# Substitutions in a minibinder against an HhH-GPD domain-containing protein

The target is an HhH-GPD domain-containing protein.

Target sequence: MIKPMVDHLMVQQQIKAPYKKWKHMVAVMCLNLTYRKHVKIILPKLFSRYPSPEAYLRGRLKTQQEMLKPLGMWEVRSRRIRKMTEQYLTWNKKEASDLHGIGKYGSDSYQIFFFNNIPPNVQDKELRKYIDKLVG

Starting binder sequence: GSLSDAEVADLEEIVDKMFELAADNIPKNAKKIKALEKEAAKKYKHSKHYKIMMKRYRKVKAKAAKKAAAKASGKKSSSKKN

Co-folded model of the target and the binder:
């Protein structure tokens, strides 16, 4: 049996059910201005500590800042992730850019990975590589 | 009471379908929404996960219903008295 994991680019292997859509958005926000290899190390630890949006919001901000320190910008990043997570609780799951801190990359990747939709004008280089494998 | 990861994922899938249908058109999808609400309750109503997810879902559904009702009334602009 072949187990091709098609995509290590977006740390997608670290995003496991339950709460895959929320974990996707956290991963997107952690990838901002950070190397993918650092995010791959941190995300399993973060999601083990906070396995749900509710668990994340019950957590202490300082603890979350400490866990995010290896990614840099931890004070801003932790507050933005918390604000996004608050909005996620009542988000209708339609437009990812409605969530705080989620821009075109997060919205494009959301469409591709969860709906198999290829959005127009995808600019992210790694996301374009992934799309090429799907259609090639 | 605690659900397995697989059970939480199943509940999440059911609730996500309800979110999508409610965001689309509540009156059109009323039967499908009701069936999914019933399925979630039948399977998971005693769990903490169900209580949390359904509380969130009901808030979103109520907000969507208010928007749909305002649109159907044909009001050009609805201003609340300040």
């Amino acid at each position: 049996m072949i187990k091709p994991m098609v995509d290590h680019l977006m740390v997608q292997q670290q995003i496991k059910a339950p709460y895959k859509k929320w974990k996707h958005m956290v991963a997107v926000m952690c990838l901002n201005l950070t190397y993918r290899k650092h995010v791959k190390i941190i995300l399993p630890k973060l999601f083990s500590r906070y396995p749900s949006p509710e668990a994340y919001l019950r957590g202490r901000l300082k603890t979350q800042q400490e866990m995010l320190k290896p990614l840099g910008m931890w004070e801003v990043r932790s507050r933005r992730i918390r604000k996004m997570t608050e909005q996620y609780l009542t988000w209708n799951k339609k437009e990812a850019s409605d969530l705080h801190g989620i821009g075109k990359y997060g919205s494009d990747s959301y469409q591709i990975f969860f709906f198999n939709n290829i959005p127009p004008n995808v600019q992210d280089k790694e996301l374009r590589k992934y799309i090429d494998k799907l259609v090639g | 009471g605690s659900l397995s990861d697989a059970e939480v994922a199943d509940l999440e899938e059911i609730v996500d379908k309800m979110f999508e249908l409610a965001a689309d058109n509540i009156p059109k999808n009323a039967k499908k929404i009701k069936a999914l609400e019933k399925e979630a309750a039948k399977k998971y109503k005693h769990s903490k996960h169900y209580k949390i997810m359904m509380k969130r879902y009901r808030k979103v559904k109520a907000k969507a219903a208010k928007k749909a009702a305002a649109k159907a009334s044909g009001k050009k602009s609805s201003s609340k008295k300040n």

Every structure and binding outcome here is a computed prediction; none has been measured.

## D5→Y + E12→W

What happens when D5→Y + E12→W puts two aromatic side chains on the binder's first helix?

Prediction: The mutant ranks lower than the starting design, which remains the template, the best design so far. Two negative charges give way to bulky rings, but neither binder is placed reliably on the target, so contacts cannot explain the drop.

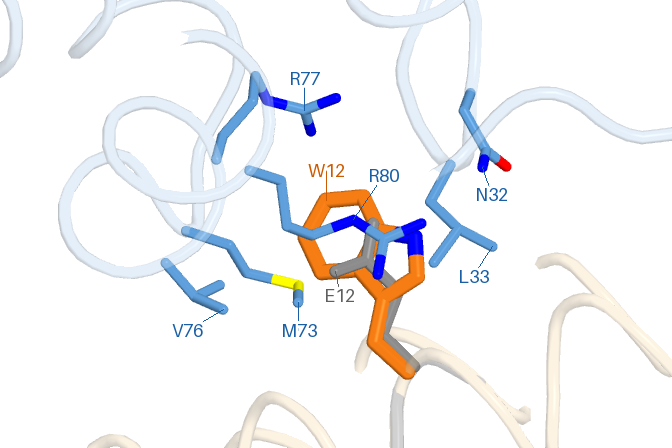
E12→W near target L33, M73 and R80, with the old binder overlaid on the new pose, the old side chain gray, the new one orange and target residues blue. These views use one predicted model apiece and draw its polar contacts as dashes; only those that persist from model to model count as bonds in the text.

## E12→M

How does the binder fare with E12→M alone?

Prediction: It is a poorer predicted binder than the template. Methionine keeps a long, flexible side chain on helix 1 while removing the charge. The binding position is uncertain before and after.

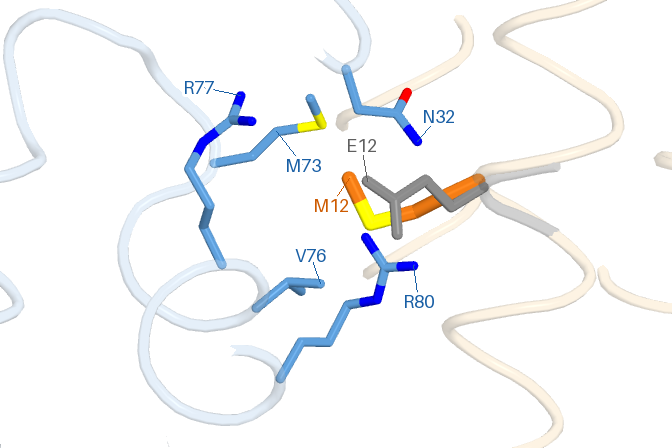
E12→M beside target M73, V76 and R80, with the old binder overlaid on the new pose.

## E12→Q

What about E12→Q, which swaps the binder's acid for its amide?

Prediction: This substitution is computed to be unfavorable. Glutamine preserves glutamate's approximate shape and can still form hydrogen bonds, which suggests that the negative charge matters. There is no dependable complex in which to check that idea.

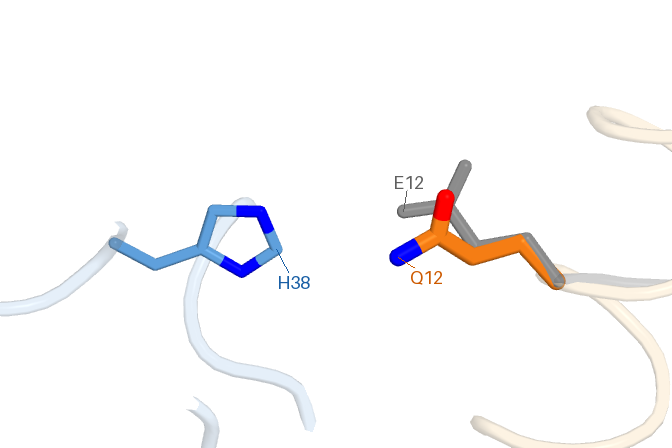
E12→Q and target H38, with the old binder superimposed on the new pose.

## D5→E + F19→L

How does D5→E + F19→L, both in binder helix 1, compare with the template?

Prediction: It ranks lower. Position 5 stays acidic but lengthens, while position 19 stays hydrophobic but loses its ring. Neither design docks convincingly, and the two effects cannot be separated.

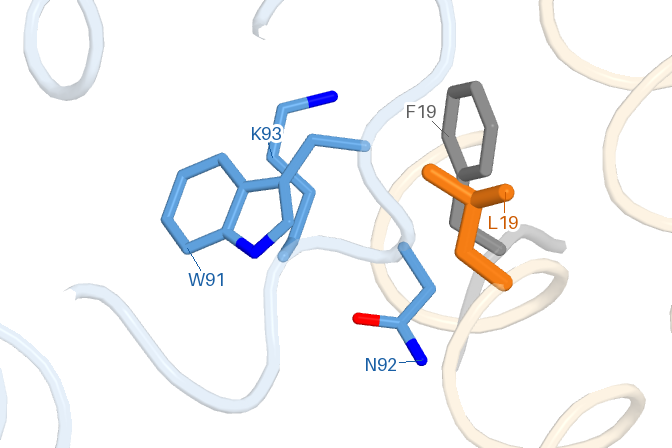
F19→L with target W91, N92 and K93.

## R56→L

What does R56→L do on the binder's third helix?

Prediction: It is predicted to impair binding. A long, positive side chain becomes shorter and hydrophobic, and the binder's placement stays unresolved. Removing this arginine is evidently not enough by itself.

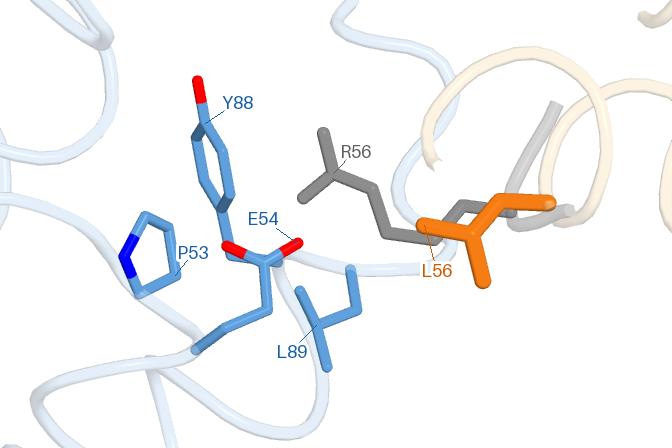
R56→L among target P53, E54, Y88 and L89.

## D5→E + V8→M

What follows when D5→E + V8→M lengthens two side chains a turn apart on binder helix 1?

Prediction: The result is a poorer predicted binder. Glutamate and methionine generally suit helices better than aspartate and valine, yet no clear binding mode emerges, leaving the cause open.

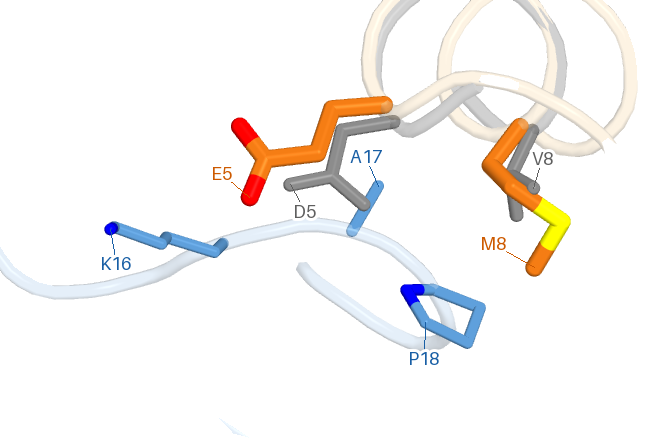
D5→E + V8→M near target K16, A17 and P18, with the old binder overlaid on the new pose.

## E12→K + I52→L

How does the binder respond to E12→K + I52→L?

Prediction: The pair is computed to be unfavorable. It reverses a charge on helix 1 and moves a side-chain branch on helix 3. No contacts can be trusted, although every mutant lacking E12 has so far ranked lower.

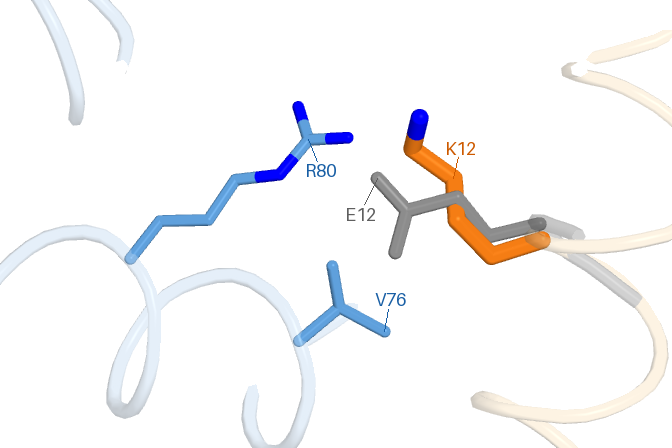
E12→K beside target V76 and R80, with the old binder superimposed on the new pose.

## D5→E + R56→E

Where does D5→E + R56→E, which makes the binder more negative, rank?

Prediction: It ranks lower, so the starting design is still the template. Helix 1 gains a longer acid and helix 3 has a charge reversed. With both complexes uncertain, the loss cannot be traced to an interaction.

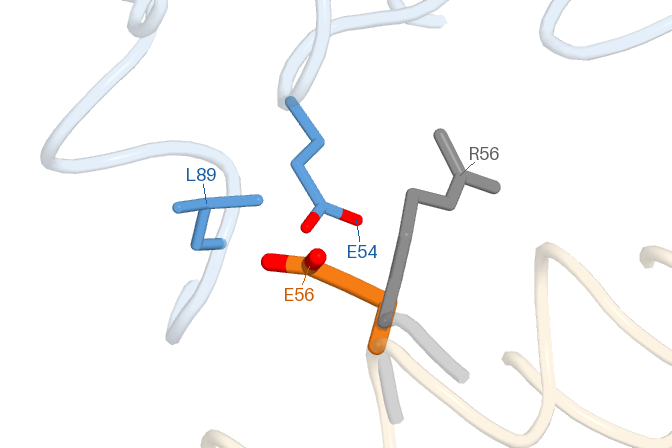
R56→E near target E54 and L89, with the old binder overlaid on the new pose.

## H49→A + R56→N

What comes of shortening two side chains on binder helix 3 with H49→A + R56→N?

Prediction: This mutant ranks far higher and becomes the template. The previously unsettled binder now has a well-defined position. Its N56 hydrogen-bonds to target E54 and rests against target L89, while its A49 makes no consistent contact.

A compact amide can donate a hydrogen bond to a carboxylate without putting another charge beside leucine. Alanine favors helices and may help indirectly. Since the substitutions arrive together, neither can take the credit alone.

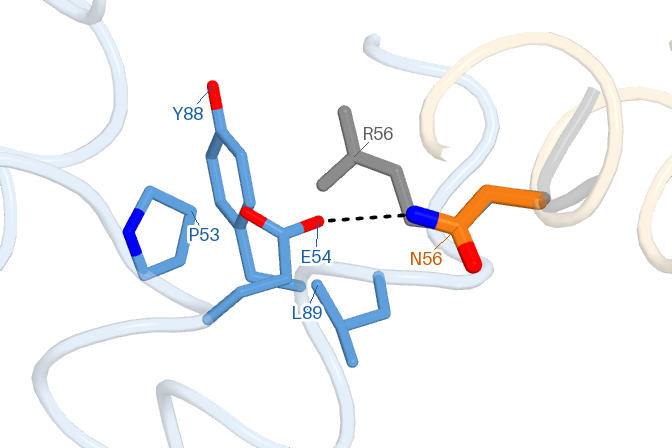
R56→N with target P53, E54, Y88 and L89.

## E12→R + K59→L

On this template, what is the effect of E12→R + K59→L?

Prediction: The mutant is a far poorer predicted binder. In the template, binder E12 lies against target Y19 and hydrogen-bonds to its backbone, while binder K59, on helix 3, only grazes target T90. The mutant has no reliable placement. Arginine cannot replace glutamate as a hydrogen-bond acceptor, a plausible cause, though K59→L may contribute.

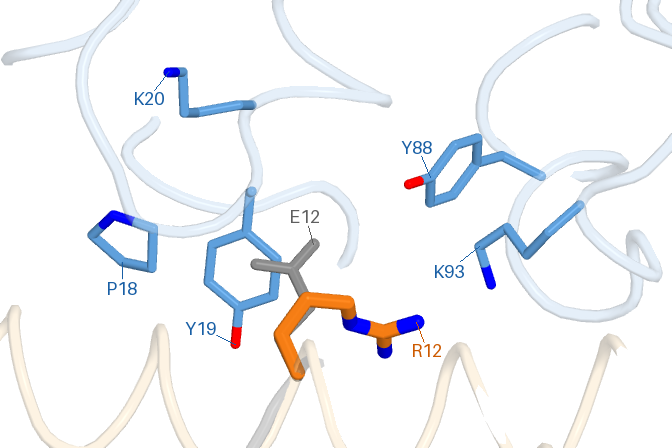
E12→R near target P18, Y19 and K20, with the mutant overlaid on the template's pose.

## D16→E

What difference does one extra methylene make in D16→E, on binder helix 1?

Prediction: It is predicted to impair binding severely. Binder D16 forms salt bridges with target K21 and K93 and sits against the latter. In the mutant the binder shifts: E16 instead touches target L33 and pairs with target R80, and binder A9 loses contact with target P18. The two lysines seem to require aspartate's shorter reach as well as its charge.

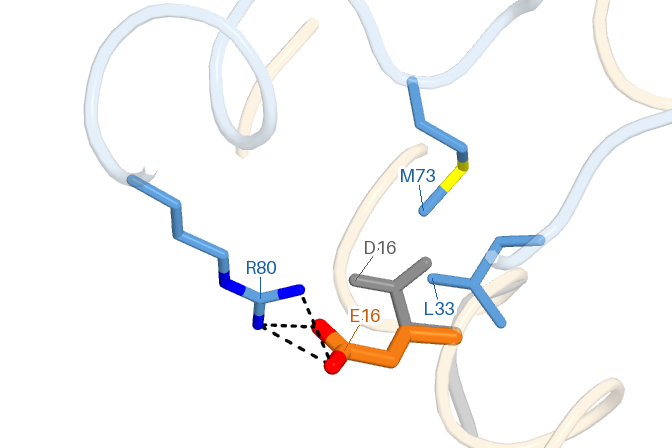
D16→E with target L33, M73 and R80, the old binder superimposed on the new pose.

## D24→E

And the same exchange farther along that helix, D24→E?

Prediction: The ranking is essentially unchanged, and the template is kept. Binder D24 forms a salt bridge with target K94, whereas E24 finds no lasting partner. This bridge appears to contribute little, as is common for ion pairs that compete with water.

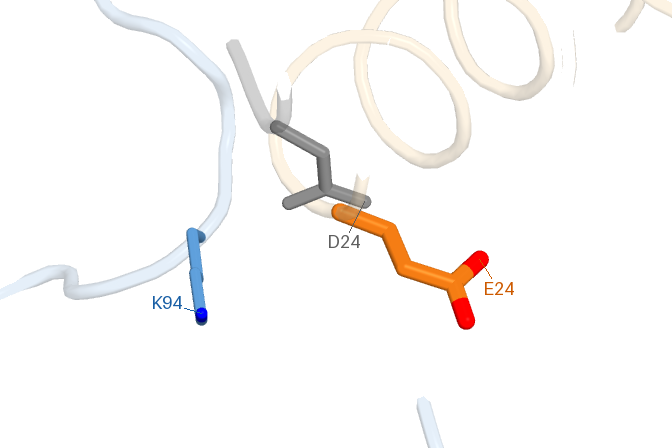
D24→E beside target K94.

## E12→W + V60→A

How does E12→W + V60→A fare, enlarging one binder side chain and trimming another?

Prediction: It ranks far lower. The template's E12 hydrogen-bonds to the backbone of target Y19, and its V60, on helix 3, leans on target T90. The mutant no longer docks convincingly. Tryptophan lacks the carboxylate and alanine offers less packing surface, so either or both could be responsible.

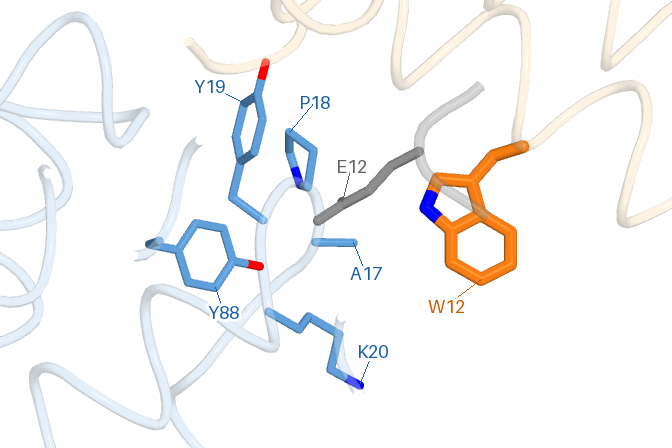
E12→W near target P18, Y19 and Y88, with the mutant overlaid on the template's pose.

## V8→M

What does V8→M do as a single substitution?

Prediction: It is computed to be strongly unfavorable. Binder V8, on helix 1, nestles against the rings of target P18 and Y19; with methionine, the binder's position becomes uncertain. Both side chains are hydrophobic, so this target loop probably prefers valine's compact, branched shape.

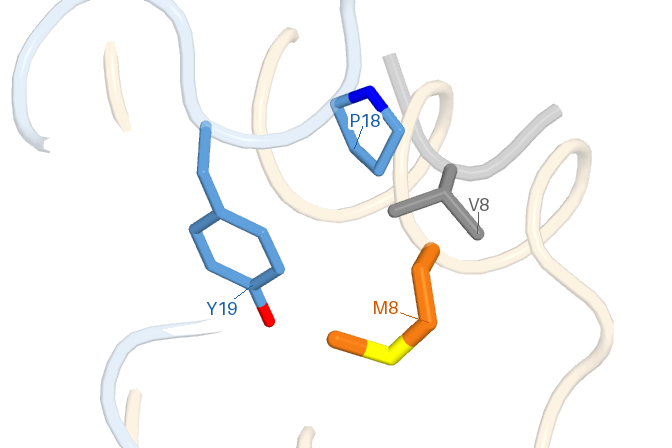
V8→M with target P18 and Y19.

## F19→A

What happens when F19→A removes an aromatic ring from binder helix 1?

Prediction: The mutant is a better predicted binder and takes over as the template. Binder F19 contacts target N92 and K93, while A19 keeps only N92. On helix 3, binder K63 gains a hydrogen bond to target T90.

Losing the ring may let the helices settle more comfortably against this part of the target. The earlier F19→L is no direct comparison, since it comes with D5→E on a different template.

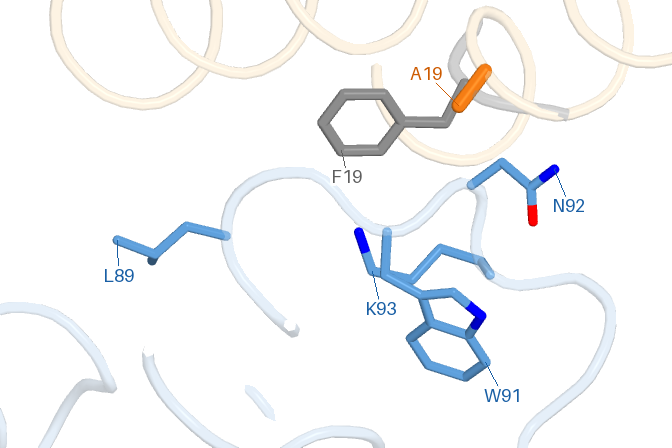
F19→A among target L89, W91, N92 and K93.

## E20→I

How does E20→I, from acidic to hydrophobic at the next binder position, compare?

Prediction: It is predicted to improve binding and is carried forward. Binder E20 only brushes target N92, whereas I20 fits against target K93, K94 and F115. The salt bridge from binder D24 to target K94 also reappears. Lysines have hydrocarbon stems beneath their charged tips, and together with the phenylalanine these probably offer isoleucine a nonpolar patch.

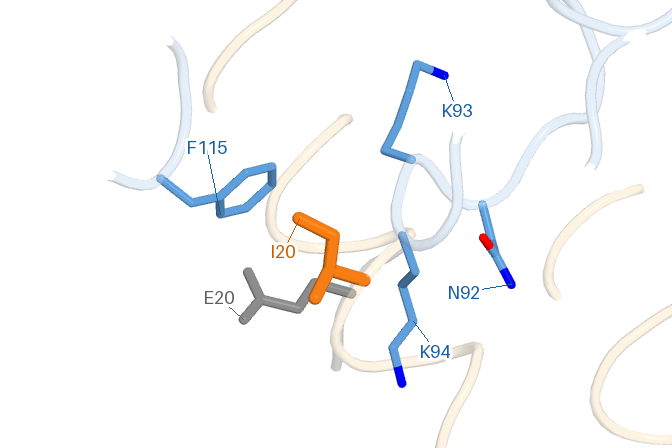
E20→I with target N92, K93, K94 and F115.

## H49→A + R56→N + F19→A + E20→I

The best design overall combines these four substitutions. It ranks far higher than the start, and its interface is predicted with confidence.

Final binder sequence: GSLSDAEVADLEEIVDKMAILAADNIPKNAKKIKALEKEAAKKYKHSKAYKIMMKNYRKVKAKAAKKAAAKASGKKSSSKKN

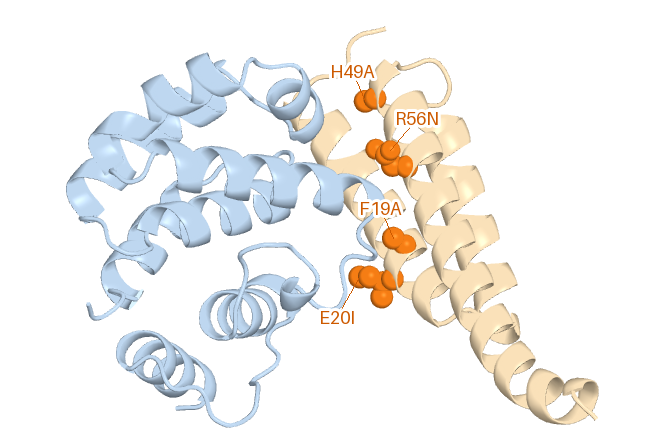
The whole final complex, with the target pale blue, the binder pale orange and side chains that differ from the start as orange spheres.

## What does this target want from a binder?

The predictions favor a first helix that spans two target loops. At target P18 and Y19, they favor a compact hydrophobic side chain at binder position 8, with binder D5 and A9 also touching the proline, and glutamate at 12 to bond with the tyrosine's backbone. Aspartate at binder 16 links target K21 and K93. Farther along, alanine is preferred at binder 19, beside target N92, and hydrophobic isoleucine at 20, against target K93, K94 and F115. Binder position 24 tolerates either acid.

On helix 3, the favored combination is alanine at 49 with asparagine at 56, whose amide bonds to target E54. Binder K59, V60 and K63 gather around target T90, while binder I52 and M53 meet target E54 and Y19 respectively, though none of these five is tested alone.

The predictions argue against replacing binder E12, lengthening V8 or D16, or keeping a bulky ring at 19. At positions 8 and 16, preserving hydrophobicity or charge is not enough for predicted binding: the side chain apparently needs the matching length too.